Scientist: The target is a BFN domain-containing protein from Micrococcaceae, possibly just one domain of it. Where does our minibinder sit?

Colleague: In the model, it lies against target helices and neighboring loops, including the acidic C-terminal stretch. Every structure and outcome here is computed, with no binding measurements behind it.

Scientist: The target sequence is MIPVSITGVRVELPSTQPVVLVGEIEGNRQIPIWIGAPEASAIAMAQQGIETERPLTHDLFINTLAATGVSIDRVEINRVEGAVFYSSLVLSNGSRIDARTSDALALSLRAGAPVFCDESVMEETGIVPERVDDDVIEDEEKLKEFREFLDTIDPEDFAS

The starting binder is PNYKYEARLLYVYLSMGFWDPSIDEMFDFLISRMKNPEKRKRFEKFQKEFKEIYERRLKKYLNQ

Modelled complex:
């Protein structure tokens, strides 16, 4: 099993379907996994440290697990068939739960659980990302500026 | 209403590179609720800039 982490979630043009990128911690290969918009939002929110007032579904899942004295020890991405990736949640009580990889990744971020990938999955689907160009750097700087601007907004700035 | 949450959600979508009519609608909504004229102008400027980023990326893709 290869240790991996979530690099990010992106929308690839011209498709509107999000892709999550899962990369080797000690290497340069990444796995692109096409996922649904709800799961993409759940992953992106967790990565950005964005919390909601009320628990969303993945938060509720973690809370429910914790209430029963069980935690997620790790996520394993076990195999791929065509474009379908199969994952397991490995629980502290020894149980292995089949999960869509998108859900498993969203849960891993909330649980702080490590993610591992089978060598065959990385060999079949792994890619080496292209070099980052100047446009990407400028775009990331604009995103940072927007985030900083949002931090300056007070509740009084908005109409009741 | 906690418009700060909506603004943070907008940031999440932009960080993924997402742009469709709903992004314009989210910007328009926040702009319409913003009382501070300077901050409203900044929202409008960001809306234009992120739309231009998306259009540049789409044009680059189509030319590959």
């Amino acid at each position: 099993m290869i240790p991996v982490s979530i690099t990010g979630v992106r929308v690839e043009l011209p498709s509107t379907q999000p892709v999550v990128l899962v990369g080797e911690i000690e290497g340069n290969r990444q796995i692109p996994i096409w996922i649904g918009a709800p799961e993409a939002s759940a992953i992106a929110m967790a990565q950005q440290g964005i919390e909601t007032e009320r628990p969303l579904t993945h938060d509720l899942f973690i809370n429910t697990l914790a209430a029963t004295g069980v935690s997620i020890d790790r996520v394993e991405i076990n195999r791929v068939e065509g474009a379908v990736f199969y994952s397991s949640l490995v629980l502290s009580n020894g149980s292995r739960i089949d999960a869509r990889t998108s859900d498993a990744l969203a849960l891993s971020l909330r649980a702080g659980a490590p993610v591992f990938c089978d060598e065959s999955v990385m060999e079949e689907t792994g890619i080496v990302p292209e070099r980052v160009d100047d446009d990407v750097i400028e775009d990331e700087e604009k995103l940072k500026e927007f985030r900083e601007f949002l931090d300056t907004i007070d509740p009084e700035d908005f109409a009741s | 209403p906690n418009y700060k949450y909506e603004a943070r959600l907008l940031y999440v979508y932009l960080s993924m590179g997402f742009w469709d009519p709903s992004i314009d609608e989210m910007f328009d909504f926040l702009i319409s609720r913003m009382k501070n004229p300077e901050k409203r102008k900044r929202f409008e400027k960001f809306q234009k800039e992120f739309k231009e980023i998306y259009e540049r990326r789409l044009k680059k893709y189509l030319n590959q």

Each candidate carries mutations of the parent, the best binder so far. What happens with L14D, Y54V, R56H and R57K?

Colleague: That candidate comes out far behind in the prediction, with no reliable pose. In the parent, L14 in helix 1 touches target F146, while in helix 3, Y54 meets target L13 and the arginines pair with target D135 and D139. Putting a charge against phenylalanine is plausibly costly, but the mutations can't be separated.

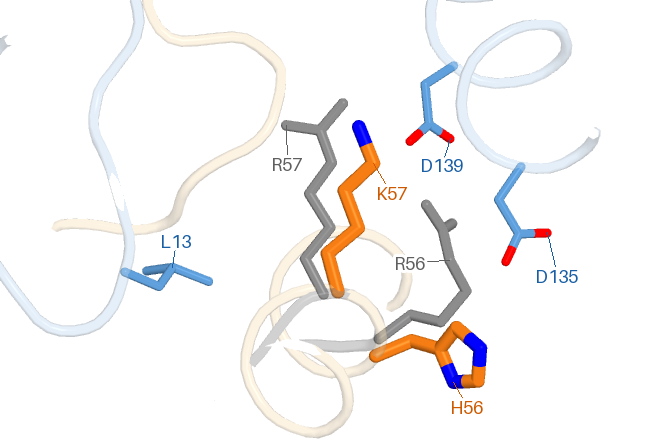
R56H and R57K overlaid on the parent's pose near target L13, D135 and D139, with old side chains gray, new ones orange and target residues blue. Dashes in these pictures mark polar contacts in a single prediction; the text follows the consensus of the predictions, so the two can differ.

Scientist: And L10N, F18W, R33Q and F46Q?

Colleague: The prediction is essentially level, so the parent stays. N10 lets go of target F146, while Q46 in helix 3 keeps only that ring among its partners. Loop residue W18 adds target A37, and Q33 in helix 2 retains the backbone hydrogen bond to target A159. These positions seem to have some latitude.

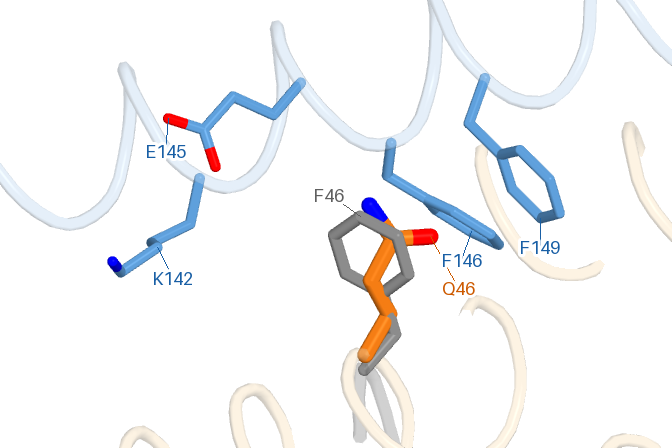
F46Q beside target K142, E145, F146 and F149.

Scientist: What about Y11K, V12N, R56Q and R57H?

Colleague: The calculation strongly disfavors them and finds no dependable pose. The parent's Y11, in helix 1, lies against target Q48, L143, F146 and R147, and V12 touches target M45. Charged or polar replacements probably suit that greasy surface poorly, though both arginines' salt bridges go too.

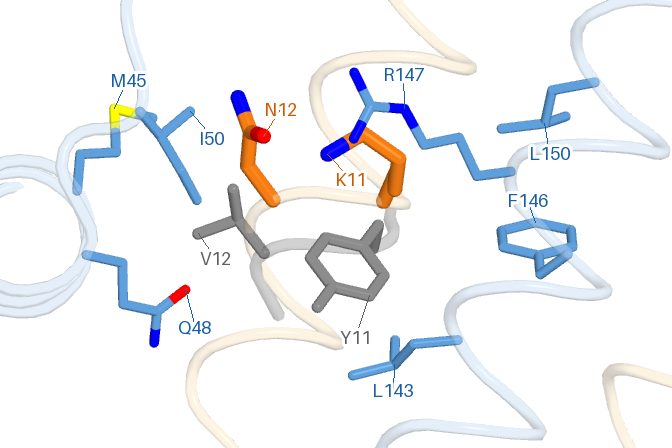
Y11K and V12N with target M45, Q48, L143 and F146.

Scientist: Suppose we take Y11F, K39Q, F46L and E49Y?

Colleague: Predicted binding is about unchanged. F11 keeps the tyrosine's partners and adds target L150, suggesting the ring matters more than the hydroxyl. In helix 3, L46 keeps most of its packing, while Q39 and Y49 give up salt bridges to target D157 and K142 without an evident net penalty.

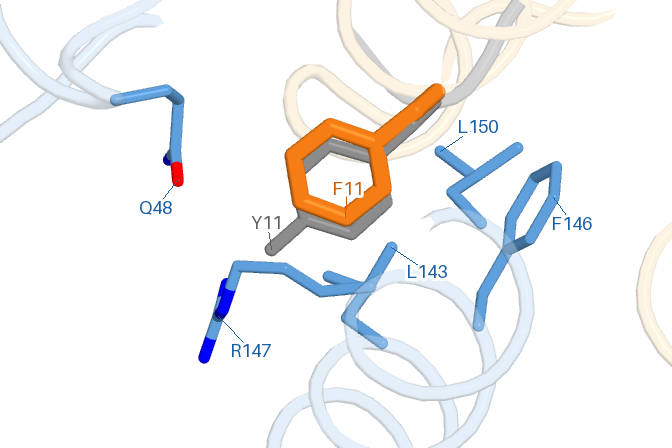
Y11F among target Q48, L143, F146, R147 and L150.

Scientist: How do L9G, L10S, F18I and K39Y fare?

Colleague: They come out behind in the prediction. G9 loses a glancing contact with target M45, and S10 leaves target F146. I18 still touches target V11, and Y39 trades its salt bridge for packing on target I153. Glycine and serine may also weaken helix 1, since both favor helices less than leucine does.

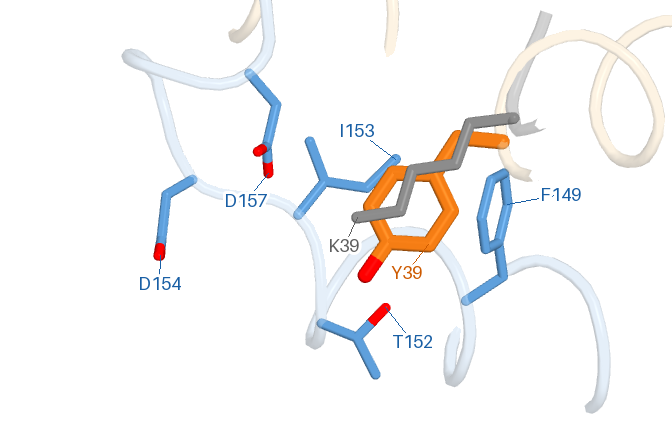
K39Y near target F149, I153 and D157.

Scientist: And L9G with F50L, Y54E and R56K?

Colleague: Binding is predicted to be much weaker. E54 abandons target L13, and K56 only grazes target D139, where arginine made a salt bridge. L50 in helix 3 keeps the phenylalanine's partners, target K142, L143 and F146, though it may fill the space less well.

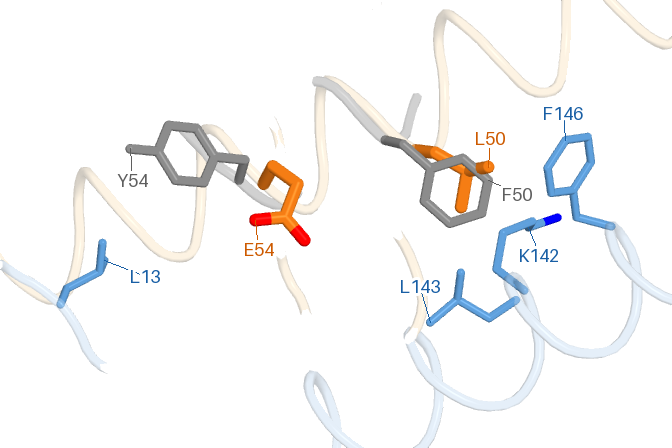
F50L and Y54E with target L13, K142, L143 and F146.

Scientist: What do tyrosines do, as F18Y, K35Y, K39Y and F43Y?

Colleague: The calculation has no real preference. Y43 in helix 3 stays against target F146, F149, L150 and I153 and adds target F158. Y18 reaches target T16, and Y39 again swaps its salt bridge for packing. Loop residue Y35 preserves the backbone hydrogen bond to target D157, which needs no particular side chain.

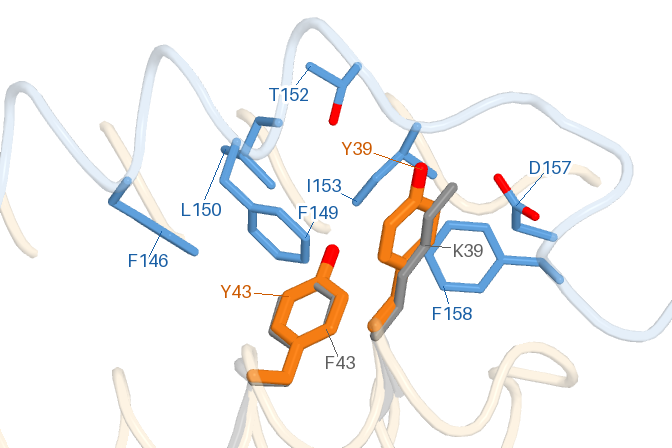
F43Y and K39Y beside target F146, F149, I153 and F158.

Scientist: How about N2L, L14F, R33Q and Y54L?

Colleague: That set is disfavored by the calculation. F14 shifts from target F146 to L143, binder F43 also loses that ring, and L54 no longer reaches target L13. L2, near the N-terminus, makes no lasting contact. R33Q appeared in a neutral candidate, so I suspect the disturbed hydrophobic packing.

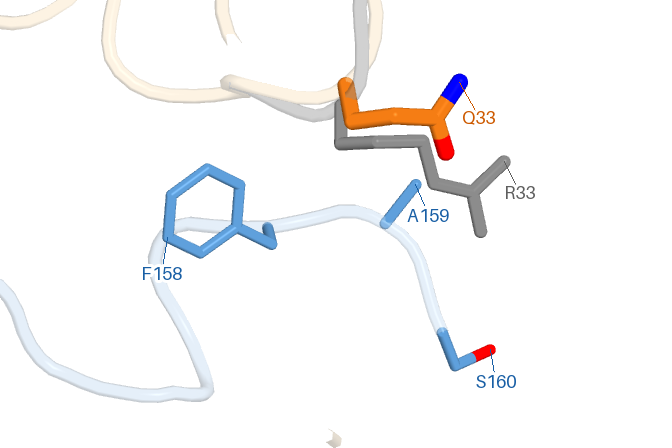
R33Q near target F158, A159 and S160.

Scientist: Then Y3L, R33L, F46R and Y54F?

Colleague: They fall far behind in the prediction, without a trustworthy pose. The parent's Y3 rests on target F158, and F46 lies among target K142, E145, F146 and F149. Glutamine and leucine were tolerated at 46, but arginine might repel that lysine. The cause remains uncertain.

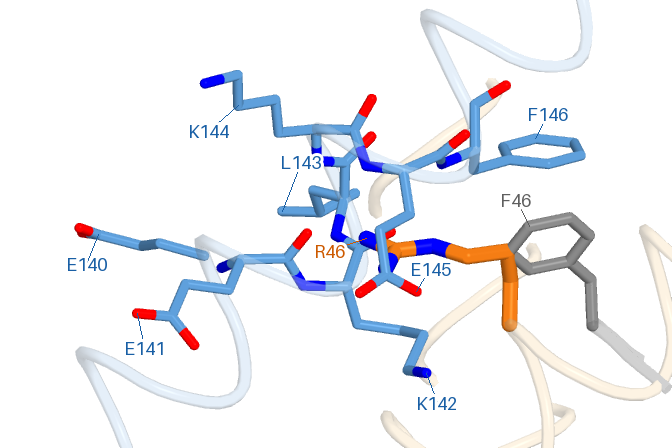
F46R overlaid on the parent's pose near target K142, E145 and F146.

Scientist: What comes of Y11H, L14S, F46M and Y61W?

Colleague: Much weaker binding is predicted, and no convincing pose emerges. Binder positions 11, 14 and 46 all touch target F146 in the parent, while Y61, ending helix 3, covers target L13 and P14. Histidine and serine are smaller and more polar than what they replace, which probably leaves F146 poorly covered.

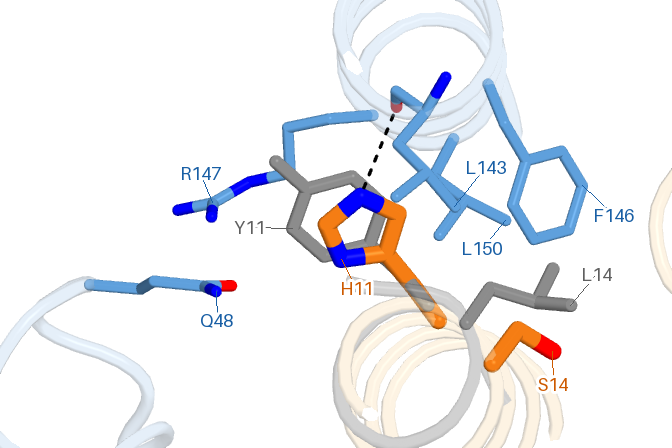
Y11H and L14S with target Q48, L143 and F146.

Scientist: And R8Y, S15L, R33K and K39H?

Colleague: This candidate comes out far ahead in the prediction and becomes the parent. In helix 1, R8 touched only target I50; Y8 also packs against target R147 and L150 and hydrogen-bonds to target D151. L15 moves from target L143 to Q48. K33 keeps the backbone bond to target A159, and H39 stays on target F149 without the salt bridge. Better packing along helix 1 is a likely explanation, though no mutation is isolated.

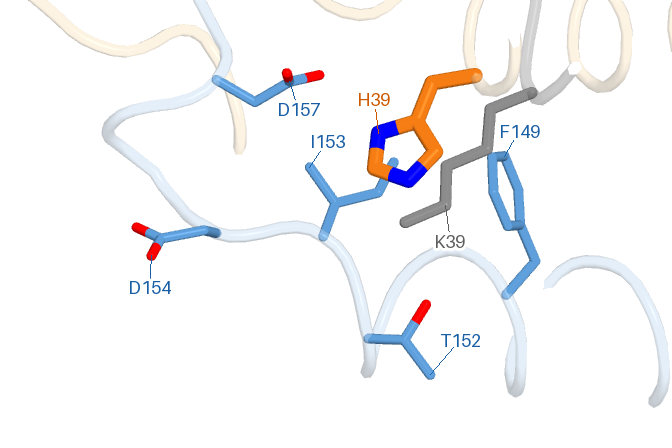
K39H beside target F149, I153 and D157.

Scientist: From that parent, what about A7V, M16F, G17E and F18Y?

Colleague: They are heavily disfavored by the calculation, and the contacts hardly explain it. V7 still touches target L150, F16 keeps target V9 and A40 and adds A44, and Y18 keeps its partners. E17 makes no stable contact. Perhaps the loop after helix 1 needs glycine's flexibility, or the larger side chains crowd the fit.

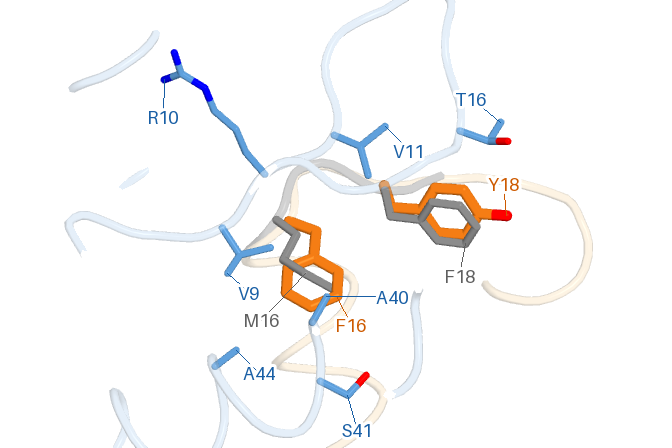
M16F and F18Y near target V9, V11, T16, A40 and A44.

Scientist: What of N2D, E38K, H39N and E49D?

Colleague: Predicted binding barely moves, so none is kept. N39 gains a hydrogen bond to target D157, whereas D2 leaves target P155 and sits near the like-charged target E53. D49 preserves the salt bridge to target K142, and position 38 in helix 3 stays off the target.

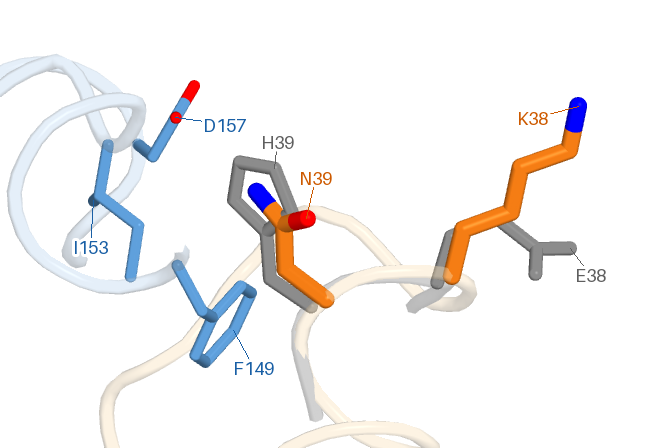
H39N and E38K with target F149, I153 and D157.

Scientist: And Y5H, Y13H, F50L and R57Q?

Colleague: The prediction puts them far behind. In helix 1, H5 loses target M45, and H13 loses a faint touch on target S41. Q57 reduces the salt bridge with target D139 to a hydrogen bond. L50 again keeps its partners, so any cost there would lie in the quality of packing.

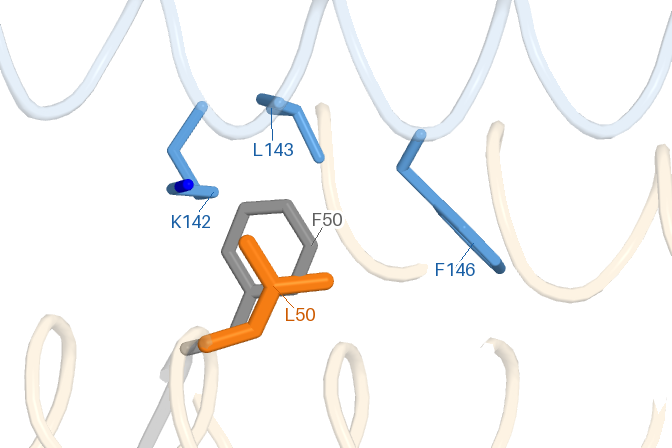
F50L against target K142, L143 and F146.

Scientist: How does the set Y8V, M34S, R42Q and F50A do?

Colleague: It is predicted to bind more weakly. V8 keeps only target I50, A50 is too short to reach the target, and loop residue S34 merely brushes target F158, where methionine packed. Q42 in helix 3 still meets target F149. Lost side-chain bulk seems the common thread.

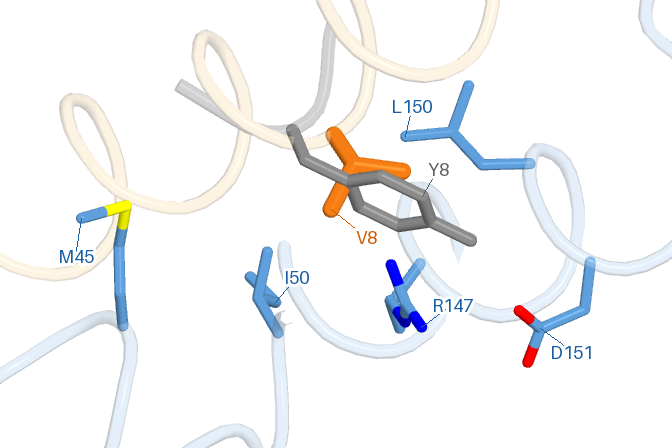
Y8V near target I50, R147, L150 and D151.

Scientist: What about P1Q, N2D, Y8Q and R42K?

Colleague: The calculation disfavors that combination. Like valine, Q8 retains target I50 but loses target R147, L150 and D151. Q1 slips off target S160, while D2 and K42 keep their partners. This supports a role for the tyrosine without proving it.

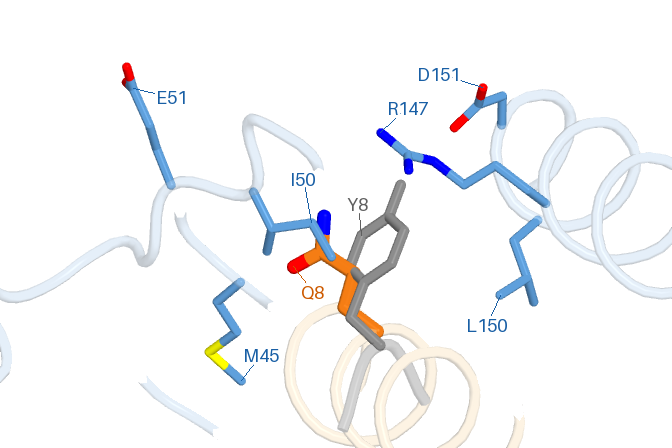
Y8Q with target I50, R147, L150 and D151.

Scientist: And F27L, H39M, F50W and R57H?

Colleague: The candidate comes out behind in the prediction. L27 in helix 2 loses target F146, H57 swaps the salt bridge to target D139 for a hydrogen bond, and M39 stays on target F149. W50 makes no sustained contact, so position 50 seems to need the right shape as well as bulk.

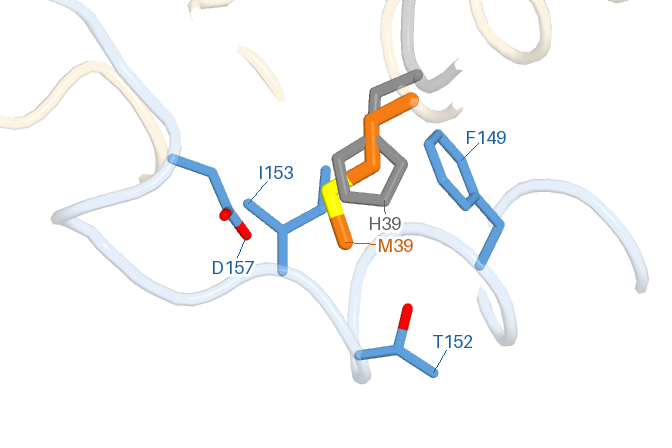
H39M beside target F149, I153 and D157.

Scientist: What happens with L9K, Y11N, R57F and K60G?

Colleague: They are predicted to bind far more weakly, with no credible pose. The parent's L9 packs against target M45, and Y11 fills the patch around target F146 while hydrogen-bonding to target Q48. Asparagine probably cannot cover it. Salt bridges from binder R57 and K60 to target D139 and D133 are also removed.

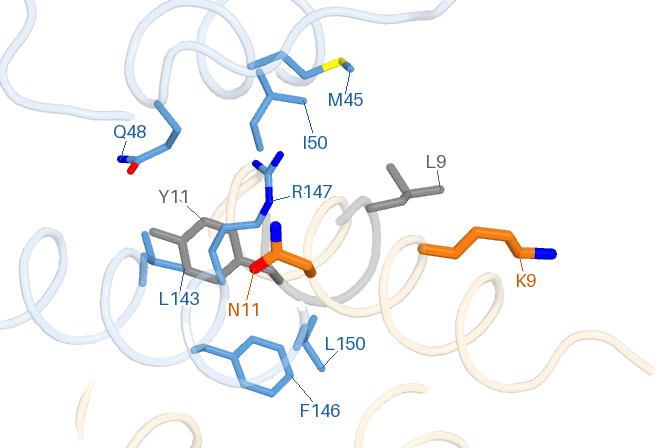
Y11N and L9K with target M45, Q48, L143 and F146.

Scientist: And N2D, K4R, F18M and E49D?

Colleague: The calculation favors this candidate, making it the parent. At the start of helix 1, K4 hydrogen-bonded to the backbone of target I153; R4 instead lies along target I153, D154, P155 and F158. M18 keeps target V11 but drops T16. D2 remains on target P155, near E53, and D49 still pairs with target K142. Both aspartates appeared in a neutral candidate, so R4's broader packing is a plausible contributor, though M18 could matter too.

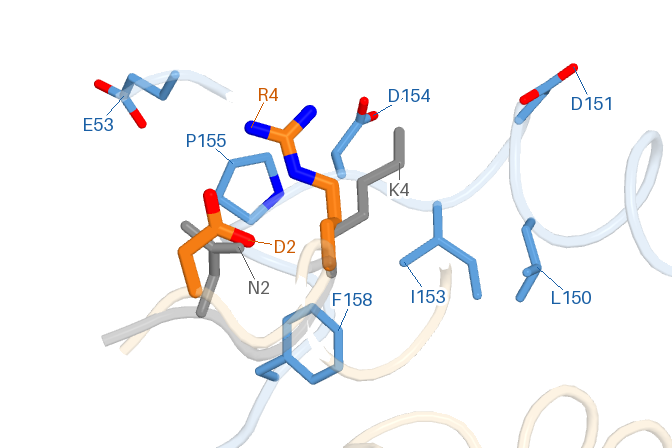
K4R and N2D near target E53, I153, D154, P155 and F158.

Scientist: Which design is best overall?

Colleague: That one, which comes out far ahead of the start in the prediction, with a confidently modelled interface. It carries N2D, K4R, R8Y, S15L, F18M, R33K, K39H and E49D.

Its sequence is PDYRYEAYLLYVYLLMGMWDPSIDEMFDFLISKMKNPEHRKRFEKFQKDFKEIYERRLKKYLNQ

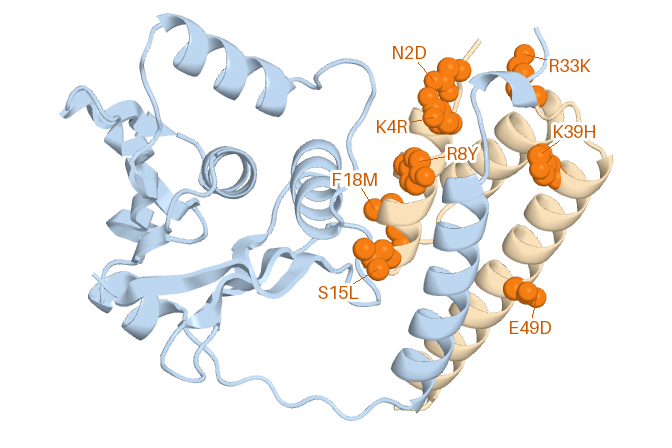
The final complex, with the target pale blue, the binder pale orange and side chains that differ from the start as orange spheres.

Scientist: So what does this target want from a binder?

Colleague: The predictions favor hydrophobic cover for target L143, F146, F149 and L150. On the binder, that means tyrosine or phenylalanine at 11 and 43, leucine at 14 and phenylalanine at 50. They also favor Y8 reaching target D151, L15 against target Q48, R4 along the target's C-terminal stretch and Y54 on target L13. Keeping R57 opposite target D139 looks prudent, although that salt bridge is not evident in the final model. Binder positions 18, 33, 39 and 49 appear more forgiving.

The predictions argue against small polar or charged residues at binder 11 and 14, shrinking Y8, resizing F50 and putting glycine into helix 1. Since mutations always came in groups, each preference is an inference.